User: The target is a STAS domain-containing protein from Clostridium: MSNKFNFKAESSSKTLFINVRGSFTEEDGKAYIAEYINQVKAIDAKSYKLFLDCTELNVTSQDLSAMLQGCFEMYKNDGFINVQAKIINNAVLKMQLNRLAKNVGLANFEVVS
The starting binder is an antibody Fv: VH: QVQLVQSGAEVKKPGSSVKVSCKASGGTSKYNLFSWVRQAPGQGLEWMGWIMTLFGVTNYAQKFQGRVIITADESSNTAYMELNSLKSEDTAVYYCAKFDISSLKEFLNFKSKPLDIWGQGTMVTVSS VL: DIVLTQTPLSLPVSLGDQASISCRSSQSLVDSDGNNLLHWYLQKPGQSPKLLIYKASNRASGVPDRFSGSGSGTDFTLKISRVEAEDLGVYFCSQWVRKYPITFGAGTKLELK

A model of the two together, with the target as the first chain:
Amino acid sequence: MSNKFNFKAESSSKTLFINVRGSFTEEDGKAYIAEYINQVKAIDAKSYKLFLDCTELNVTSQDLSAMLQGCFEMYKNDGFINVQAKIINNAVLKMQLNRLAKNVGLANFEVVS
Amino acid sequence: QVQLVQSGAEVKKPGSSVKVSCKASGGTSKYNLFSWVRQAPGQGLEWMGWIMTLFGVTNYAQKFQGRVIITADESSNTAYMELNSLKSEDTAVYYCAKFDISSLKEFLNFKSKPLDIWGQGTMVTVSS
Amino acid sequence: DIVLTQTPLSLPVSLGDQASISCRSSQSLVDSDGNNLLHWYLQKPGQSPKLLIYKASNRASGVPDRFSGSGSGTDFTLKISRVEAEDLGVYFCSQWVRKYPITFGAGTKLELK
Repeated sequence: MSNKFNFKAESSSKTLFINVRGSFTEEDGKAYIAEYINQVKAIDAKSYKLFLDCTELNVTSQDLSAMLQGCFEMYKNDGFINVQAKIINNAVLKMQLNRLAKNVGLANFEVVS
Repeated sequence: QVQLVQSGAEVKKPGSSVKVSCKASGGTSKYNLFSWVRQAPGQGLEWMGWIMTLFGVTNYAQKFQGRVIITADESSNTAYMELNSLKSEDTAVYYCAKFDISSLKEFLNFKSKPLDIWGQGTMVTVSS
Repeated sequence: DIVLTQTPLSLPVSLGDQASISCRSSQSLVDSDGNNLLHWYLQKPGQSPKLLIYKASNRASGVPDRFSGSGSGTDFTLKISRVEAEDLGVYFCSQWVRKYPITFGAGTKLELK
């Protein structure tokens, strides 16, 4: 059980909700990726929106940048209708995620507040 | 350079279980995805499942769901396939197979990789 | 599950003949990058399958140029320009689209008349 994230696939809204919190270790990142893969194989991602609640997420350490990039590549390749990240009062995290989305070519990514 | 070496042939009774091992050697990638594929005598190839070892994520063909367990030991680069409640129609050669993956990006987005490294096969005969 | 239908199931030839094997998929095998996720294998008697062609048209290392693959979407063809004795065996097409199980065609036995 991880206290750093949780997933909810909501078929009524066709939205995969992901809440991420705190500072991720390498093991947290592996567990997140494993859960993401299992959740996405159970849905038709191309008919779903992806919503990331990052309001309690700390700035991602440089040690995990490859994993974070891998996650954004998966979001792109799974073909969600759109990908939104909720961020409140964290300009560094907003810049980090926007830059990453641009770098991997995830065109339907948006930070919301 | 990567080779897959499987455990030896087995003769089993109906209702029992078999566990086949597959050891990878000659490679150093930490990104391993092992697939298990079987072939009954004179028949085609049938995919059973795969494991992504780094994440412990498995995916099983629906036909084998509930009877197959695929596991791995990262320290020994060995994957295992256990098939339970054996029936005579489970008599087959069981192959492990994989593809080389050089990066995390490739590992997470493995949709285009063919199975290009195959073990020698393990004959499992189920007879009373 | 994606169904692959191979024709013919048996292909008797003389050495030096041209040979052509068809594989039809129940769904498009094109990914978001434009790749066709269809592969061809040869299994000689008593041996494990060996990769011949990947992503519809790319020869695997060490495969002679008399082997060629073509097609896109749902219809694929393997051709052998001049059959040699070492080419005899069973040919399988295979696909792997991430959301679906790996599947194989039923096989085509290339054998001497």
Where do they meet?

Reply: On a helical face of the target. Every structure and outcome here comes from prediction, not experiment. Numbering runs sequentially along each chain, not by an antibody scheme.

In VH CDR-H2, Met52 rests on target Ile37, Leu54 on Lys30, Phe55 on Lys30 and Ile33, and Val57 on Ala34, while the Thr58 backbone hydrogen-bonds to Lys41. In VH CDR-H3, Leu104 covers target Ala66 and Met67, and Leu108 lies against Ile33, Gly70 and Met74. VH Lys105 forms a salt bridge with target Glu73, and VH Asn109 hydrogen-bonds to Asn77. In VL CDR-L3, Arg98 pairs with target Asp78, and Lys99 reaches Asp44 and the Ile43 backbone.

User: With that as the baseline, is VH L54V, N59F and L108I a neutral combination?

Reply: No, it's predicted to be very detrimental. The two leucines normally meet target Lys30 and the patch around Gly70, while VH Asn59 only grazes Lys41. The variant has no reliable placement on the target. Valine and isoleucine branch close to the backbone and may fit poorly, but no single replacement can be blamed.

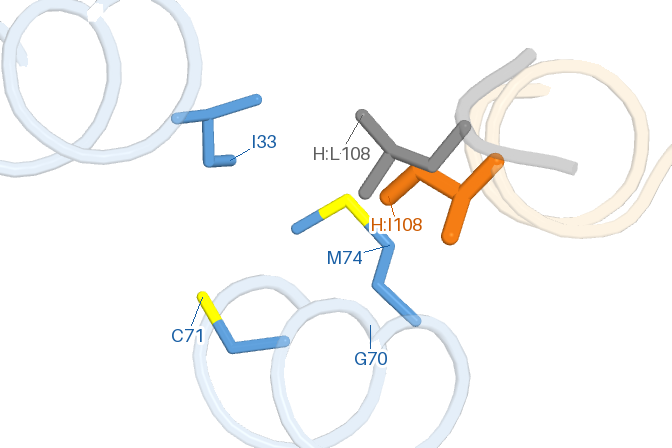
VH L108I, with the old side chain gray, the new one orange, and target Ile33, Gly70, Cys71 and Met74 blue. The close-ups each come from a single predicted structure, whose polar contacts are dashed; the description keeps to bonds found in a majority of the models.

User: Would VH M52W, N59Q and L108P make the binder better?

Reply: Probably not; it looks far worse, with no trustworthy bound structure. Tryptophan adds bulk where VH Met52 meets target Ile37, and proline both removes the leucine side chain and constrains CDR-H3. Either could contribute.

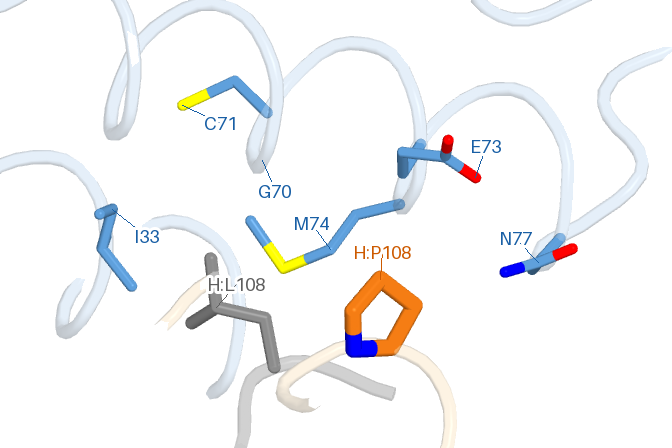
VH L108P laid onto the baseline pose, near target Ile33, Gly70 and Met74.

User: Good or bad for binding: VH T58D?

Reply: Bad, by a large predicted margin. VH Thr58 bonds to target Lys41 through its backbone, which aspartate could also do, yet the complex becomes uncertain. The contacts don't explain this; the threonine may help shape CDR-H2.

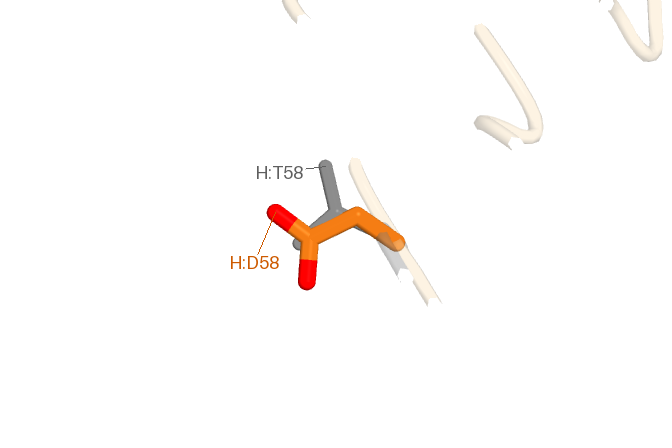
VH T58D, with no target residue close enough to draw.

User: Is VH L104G and N109L with VL S32D a gain or a loss?

Reply: Seemingly a large loss, with no dependable pose predicted. Glycine removes the side chain covering target Ala66 and Met67, and leucine cannot make the asparagine's hydrogen bond to Asn77. VL Ser32, in CDR-L1, only brushes Asn77. The effects cannot be separated.

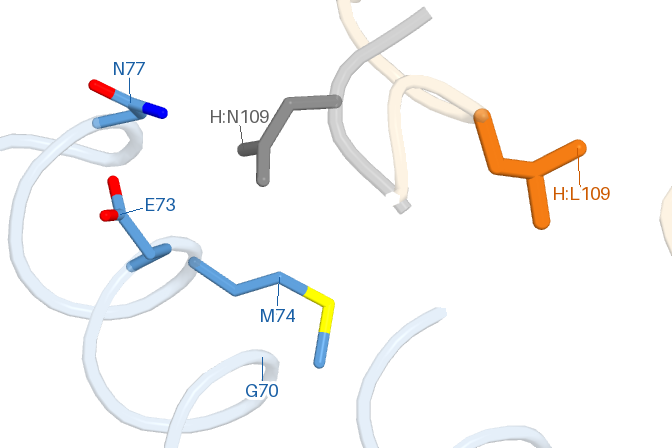
VH N109L laid onto the baseline pose, beside target Gly70, Glu73, Met74 and Asn77.

User: I'm deciding whether to order VH L108I with VL S32P and R98L. Does it bind better or worse than the baseline?

Reply: Worse; predicted binding drops sharply, and the binder's position is unresolved. Leucine at VL 98 cannot form the salt bridge with target Asp78, and proline may distort CDR-L1. VH L108I again accompanies a loss, but again has company.

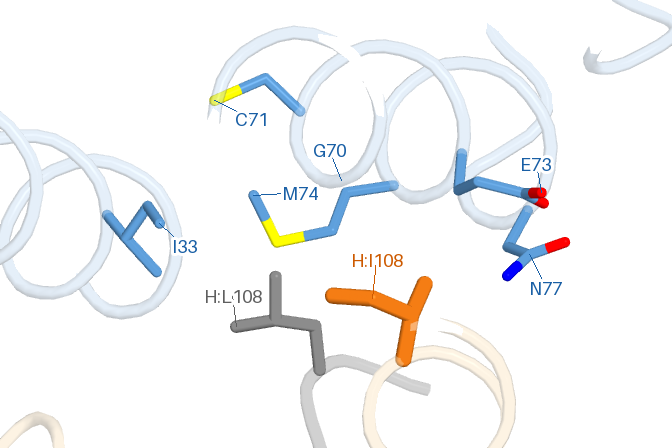
VH L108I among target residues including Ile33, Gly70 and Met74.

User: Are VH L54V and N109D with VL S32R neutral for binding?

Reply: No, they're computed to be strongly detrimental, leaving no credible pose. VH Asn109 and VL Ser32 both sit by target Asn77, and both become charged. Repulsion between the new aspartate and nearby target Glu73 is one possibility; valine's shorter reach toward Lys30 is another.

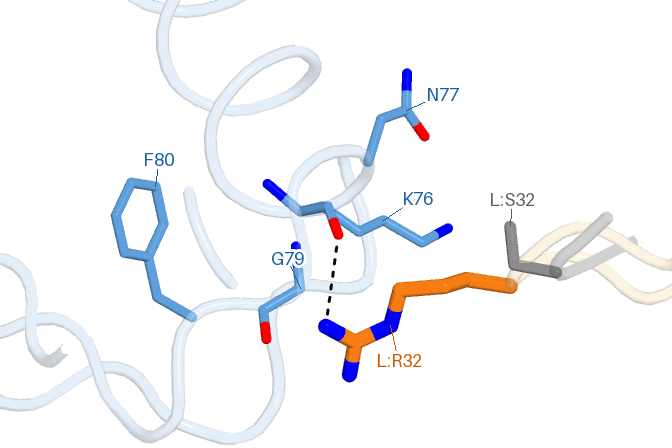
VL S32R near target Lys76, Asn77, Gly79 and Phe80.

User: Would VH M52I alone improve the binder?

Reply: Probably not; the prediction is far worse. VH Met52 lies against target Ile37, and with isoleucine no clear docking emerges. Both are hydrophobic, which suggests that shape matters: a stiffer, branched side chain may not fit this part of CDR-H2.

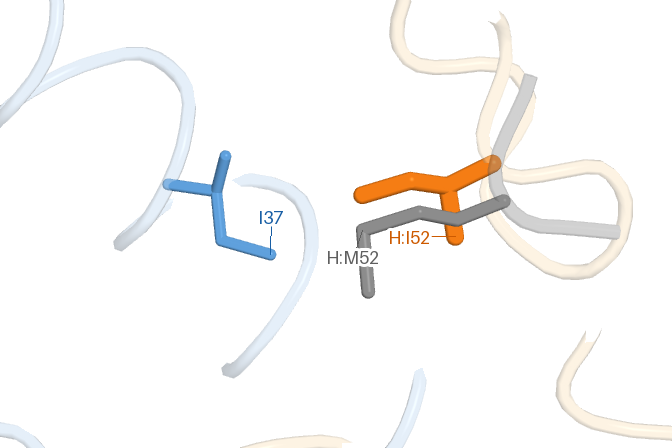
VH M52I beside target Ile37.

User: Good or bad: VH F55Q?

Reply: Bad, with a large predicted drop. The ring of VH Phe55 covers target Ile33 and Lys30, whose long hydrocarbon stem offers nonpolar surface. Polar glutamine is probably a poor substitute there, and the variant cannot be placed reliably.

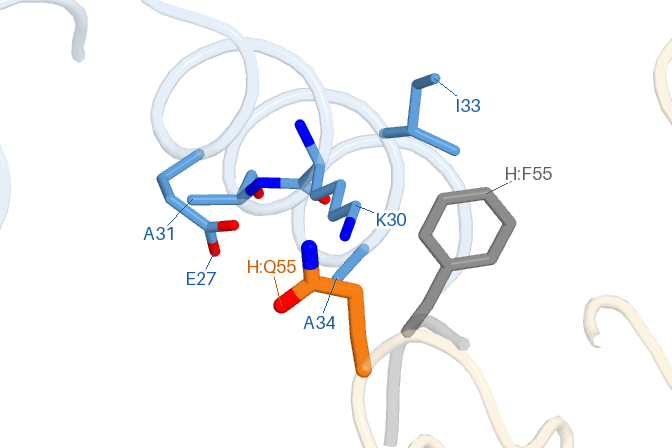
VH F55Q laid onto the baseline pose, near target Lys30, Ile33 and Ala34.

User: Is VH F55L and L104Q with VL R98W a gain or a loss, in your view?

Reply: Seemingly a loss in predicted binding. VH Leu55 keeps target Lys30 but misses Ile33, and VH Gln104 finds no lasting partner in place of Ala66 and Met67. VL Trp98 trades the Asp78 salt bridge for packing against Ile37. Elsewhere, VH Lys105 loses Glu73 and VH Leu108 loses Ile33. The new tryptophan contact apparently cannot compensate.

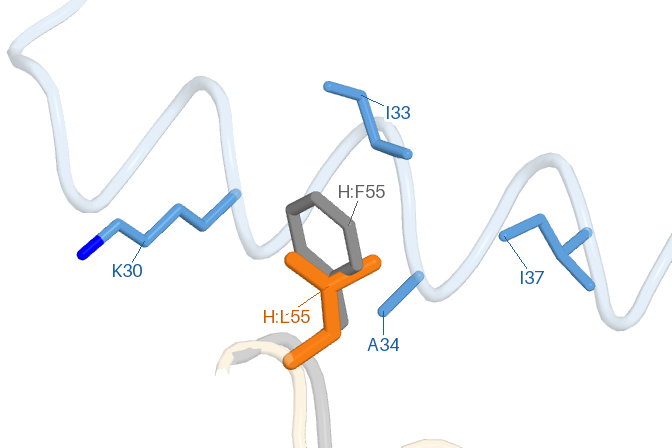
VH F55L with target Lys30, Ile33, Ala34 and Ile37.

User: If I order VH L108K, should I expect better or worse binding?

Reply: Worse; predicted binding falls steeply, and no convincing complex remains. This replacement isolates VH Leu108. Its patch of target Ile33, Gly70 and Met74 is nonpolar, so burying a charge there is probably costly, on top of losing leucine's fit.

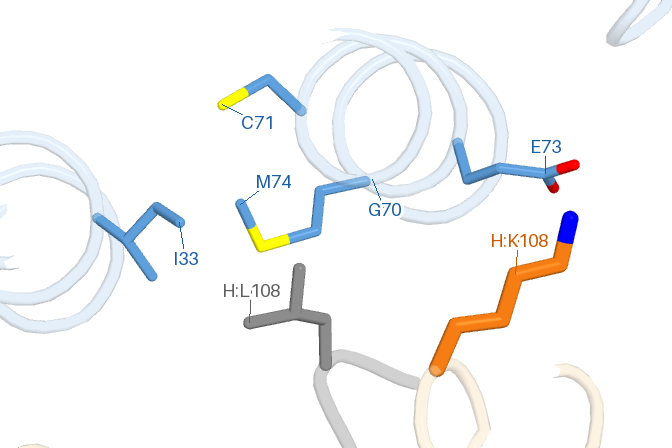
VH L108K laid onto the baseline pose, facing target Ile33, Gly70 and Met74.

User: Is VH L54D, N109V and K111L a neutral combination?

Reply: No, it's predicted to be highly detrimental. Aspartate might pair with target Lys30 but gives up leucine's packing, and valine cannot keep the side-chain hydrogen bond to Asn77. VH Lys111, in CDR-H3, scarcely reaches Asn77. With the variant's pose uncertain, the cause stays open.

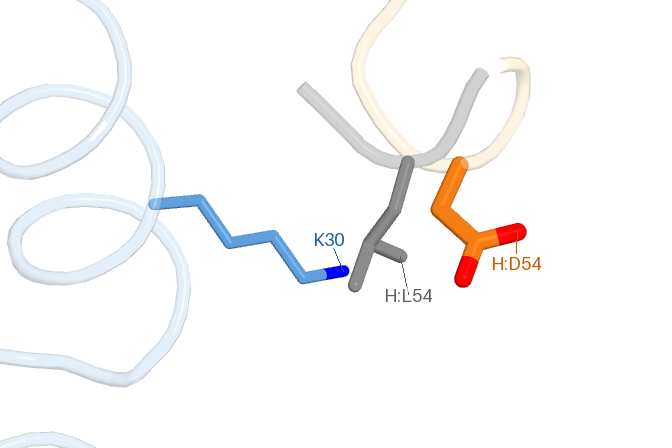
VH L54D laid onto the baseline pose, beside target Lys30.

User: Would VH L54M make the binder better?

Reply: Probably, yes; predicted binding improves, and this variant becomes the baseline. VH Met54 rests against target Lys30 as leucine does, while VL Lys99 loses its hydrogen bond to the Ile43 backbone. These contacts don't explain the gain, though flexible, unbranched methionine may lie more comfortably along the lysine.

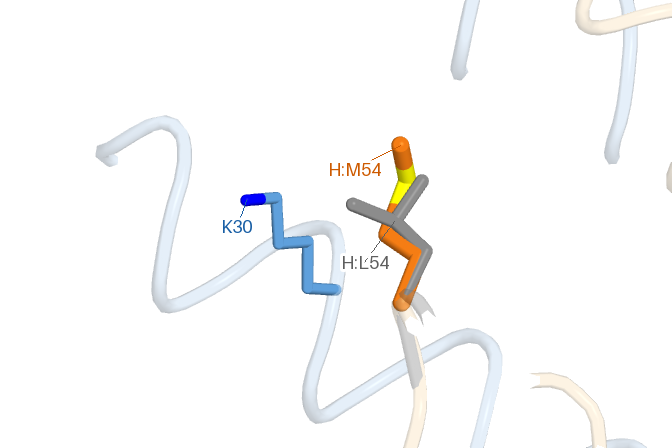
VH L54M beside target Lys30.

User: Good or bad on that baseline: VH K105G and F107L with VL K99R?

Reply: Good, by prediction, so all three join VH L54M in the baseline. VL Lys99 only skims target Ile43, whereas Arg99 lies against Ile37 and forms a salt bridge with Asp78, using both its long side chain and its charge. VH Gly105 gives up the salt bridge to target Glu73, but VH Asn109 gains a hydrogen bond to that residue. VH 107 makes no stable target contact before or after, and VH Met52 leaves Ile37. The arginine is a plausible contributor, but no variant isolates it.

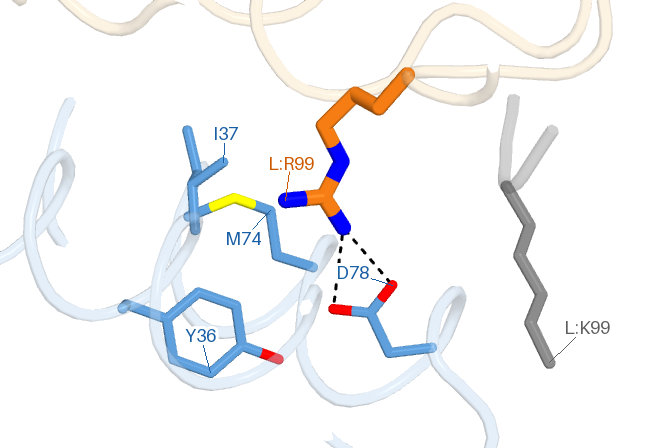
VL K99R, with the earlier binder laid onto the new pose, near target Tyr36, Ile37, Met74 and Asp78.

User: Is VH F55Y, N59G and L108R a gain or a loss?

Reply: Seemingly a large loss, with no well-defined complex predicted. Arginine brings charge to the nonpolar patch around target Gly70, echoing VH L108K. The added hydroxyl near Ile33 and a more flexible CDR-H2 could also matter.

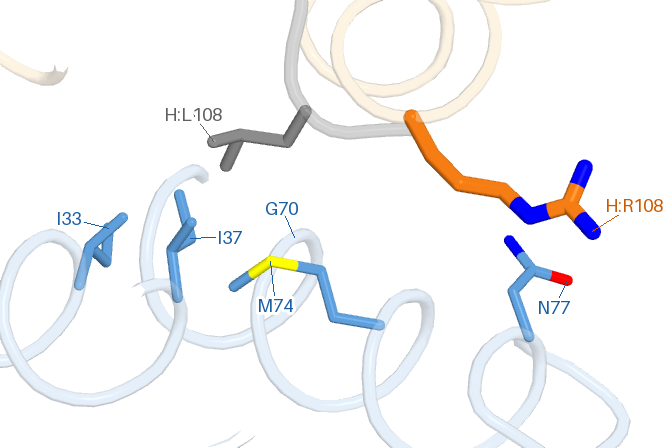
VH L108R laid onto the baseline pose, near target Ile33, Ile37, Gly70 and Met74.

User: I'm considering ordering VH L104Y and L108A with VL R98Q. Better or worse than the baseline?

Reply: Worse; predicted binding drops greatly, and the pose shifts. VH Tyr104 meets target Ile33 and Met67 but leaves Ala66, while VH Ala108 keeps Gly70 and Met74 but loses Ile33. VL Gln98 touches and hydrogen-bonds to Asp78 without the charge pairing.

VH Met52 regains target Ile37 and VL Arg99 reaches Asp44, but VH Val57 loses Ile37, and VH Asn109 loses its Glu73 packing and its bond to the Met74 backbone. Enlarging one hydrophobic side chain while shrinking another may unseat CDR-H3, though the lost salt bridge could contribute too.

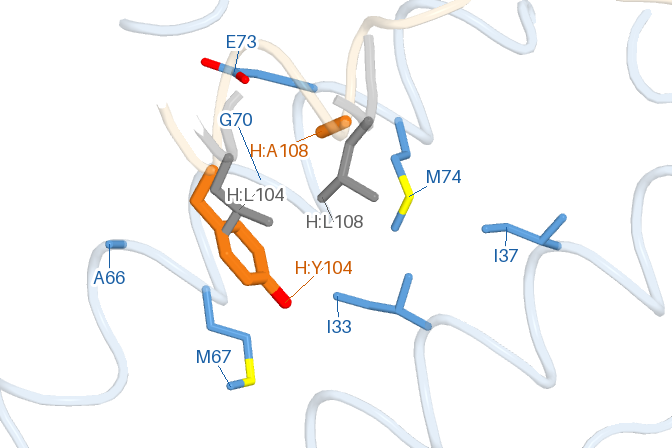
VH L108A and L104Y with target residues including Ile33, Ala66, Met67, Gly70 and Met74.

User: Which design is best overall, and what does this target want?

Reply: The design with VH L54M, K105G and F107L plus VL K99R has a confidently modelled interface and is predicted to bind far better than the start: VH: QVQLVQSGAEVKKPGSSVKVSCKASGGTSKYNLFSWVRQAPGQGLEWMGWIMTMFGVTNYAQKFQGRVIITADESSNTAYMELNSLKSEDTAVYYCAKFDISSLGELLNFKSKPLDIWGQGTMVTVSS VL: DIVLTQTPLSLPVSLGDQASISCRSSQSLVDSDGNNLLHWYLQKPGQSPKLLIYKASNRASGVPDRFSGSGSGTDFTLKISRVEAEDLGVYFCSQWVRRYPITFGAGTKLELK

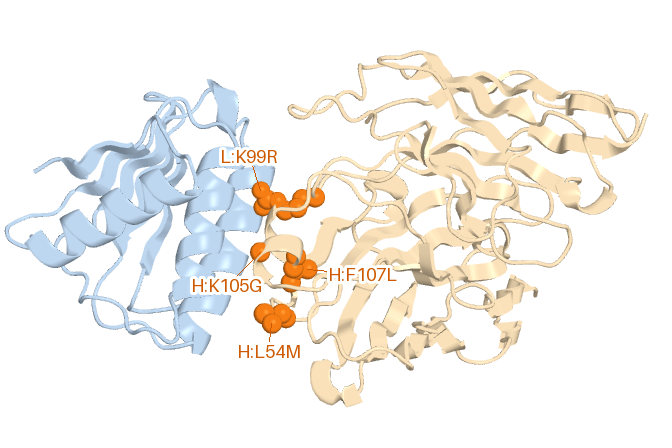
The whole final complex, with the target pale blue, the binder pale orange, and side chains that differ from the start as orange spheres.

The predictions favor a close hydrophobic fit across the helices. In VH, that means methionine at 54 against target Lys30, phenylalanine at 55 over Lys30 and Ile33, valine at 57 on Ala34 and Ile37, leucine at 104 on Ala66 and Met67, and leucine at 108 against Ile33, Gly70 and Met74.

Polar contacts border that patch. The VH Thr58 backbone bonds to target Lys41, and VH Asn109 bonds to Glu73, Asn77 and the backbones of Gly70 and Met74. Arginines at VL 98 and 99 both pair with target Asp78.

The clearest things to avoid, each predicted to hurt on its own, are lysine at VH 108, glutamine at VH 55, aspartate at VH 58 and isoleucine at VH 52. Replacing VH Leu104, VH Asn109 or VL Arg98 also looks unfavorable, though that evidence comes only from combined replacements.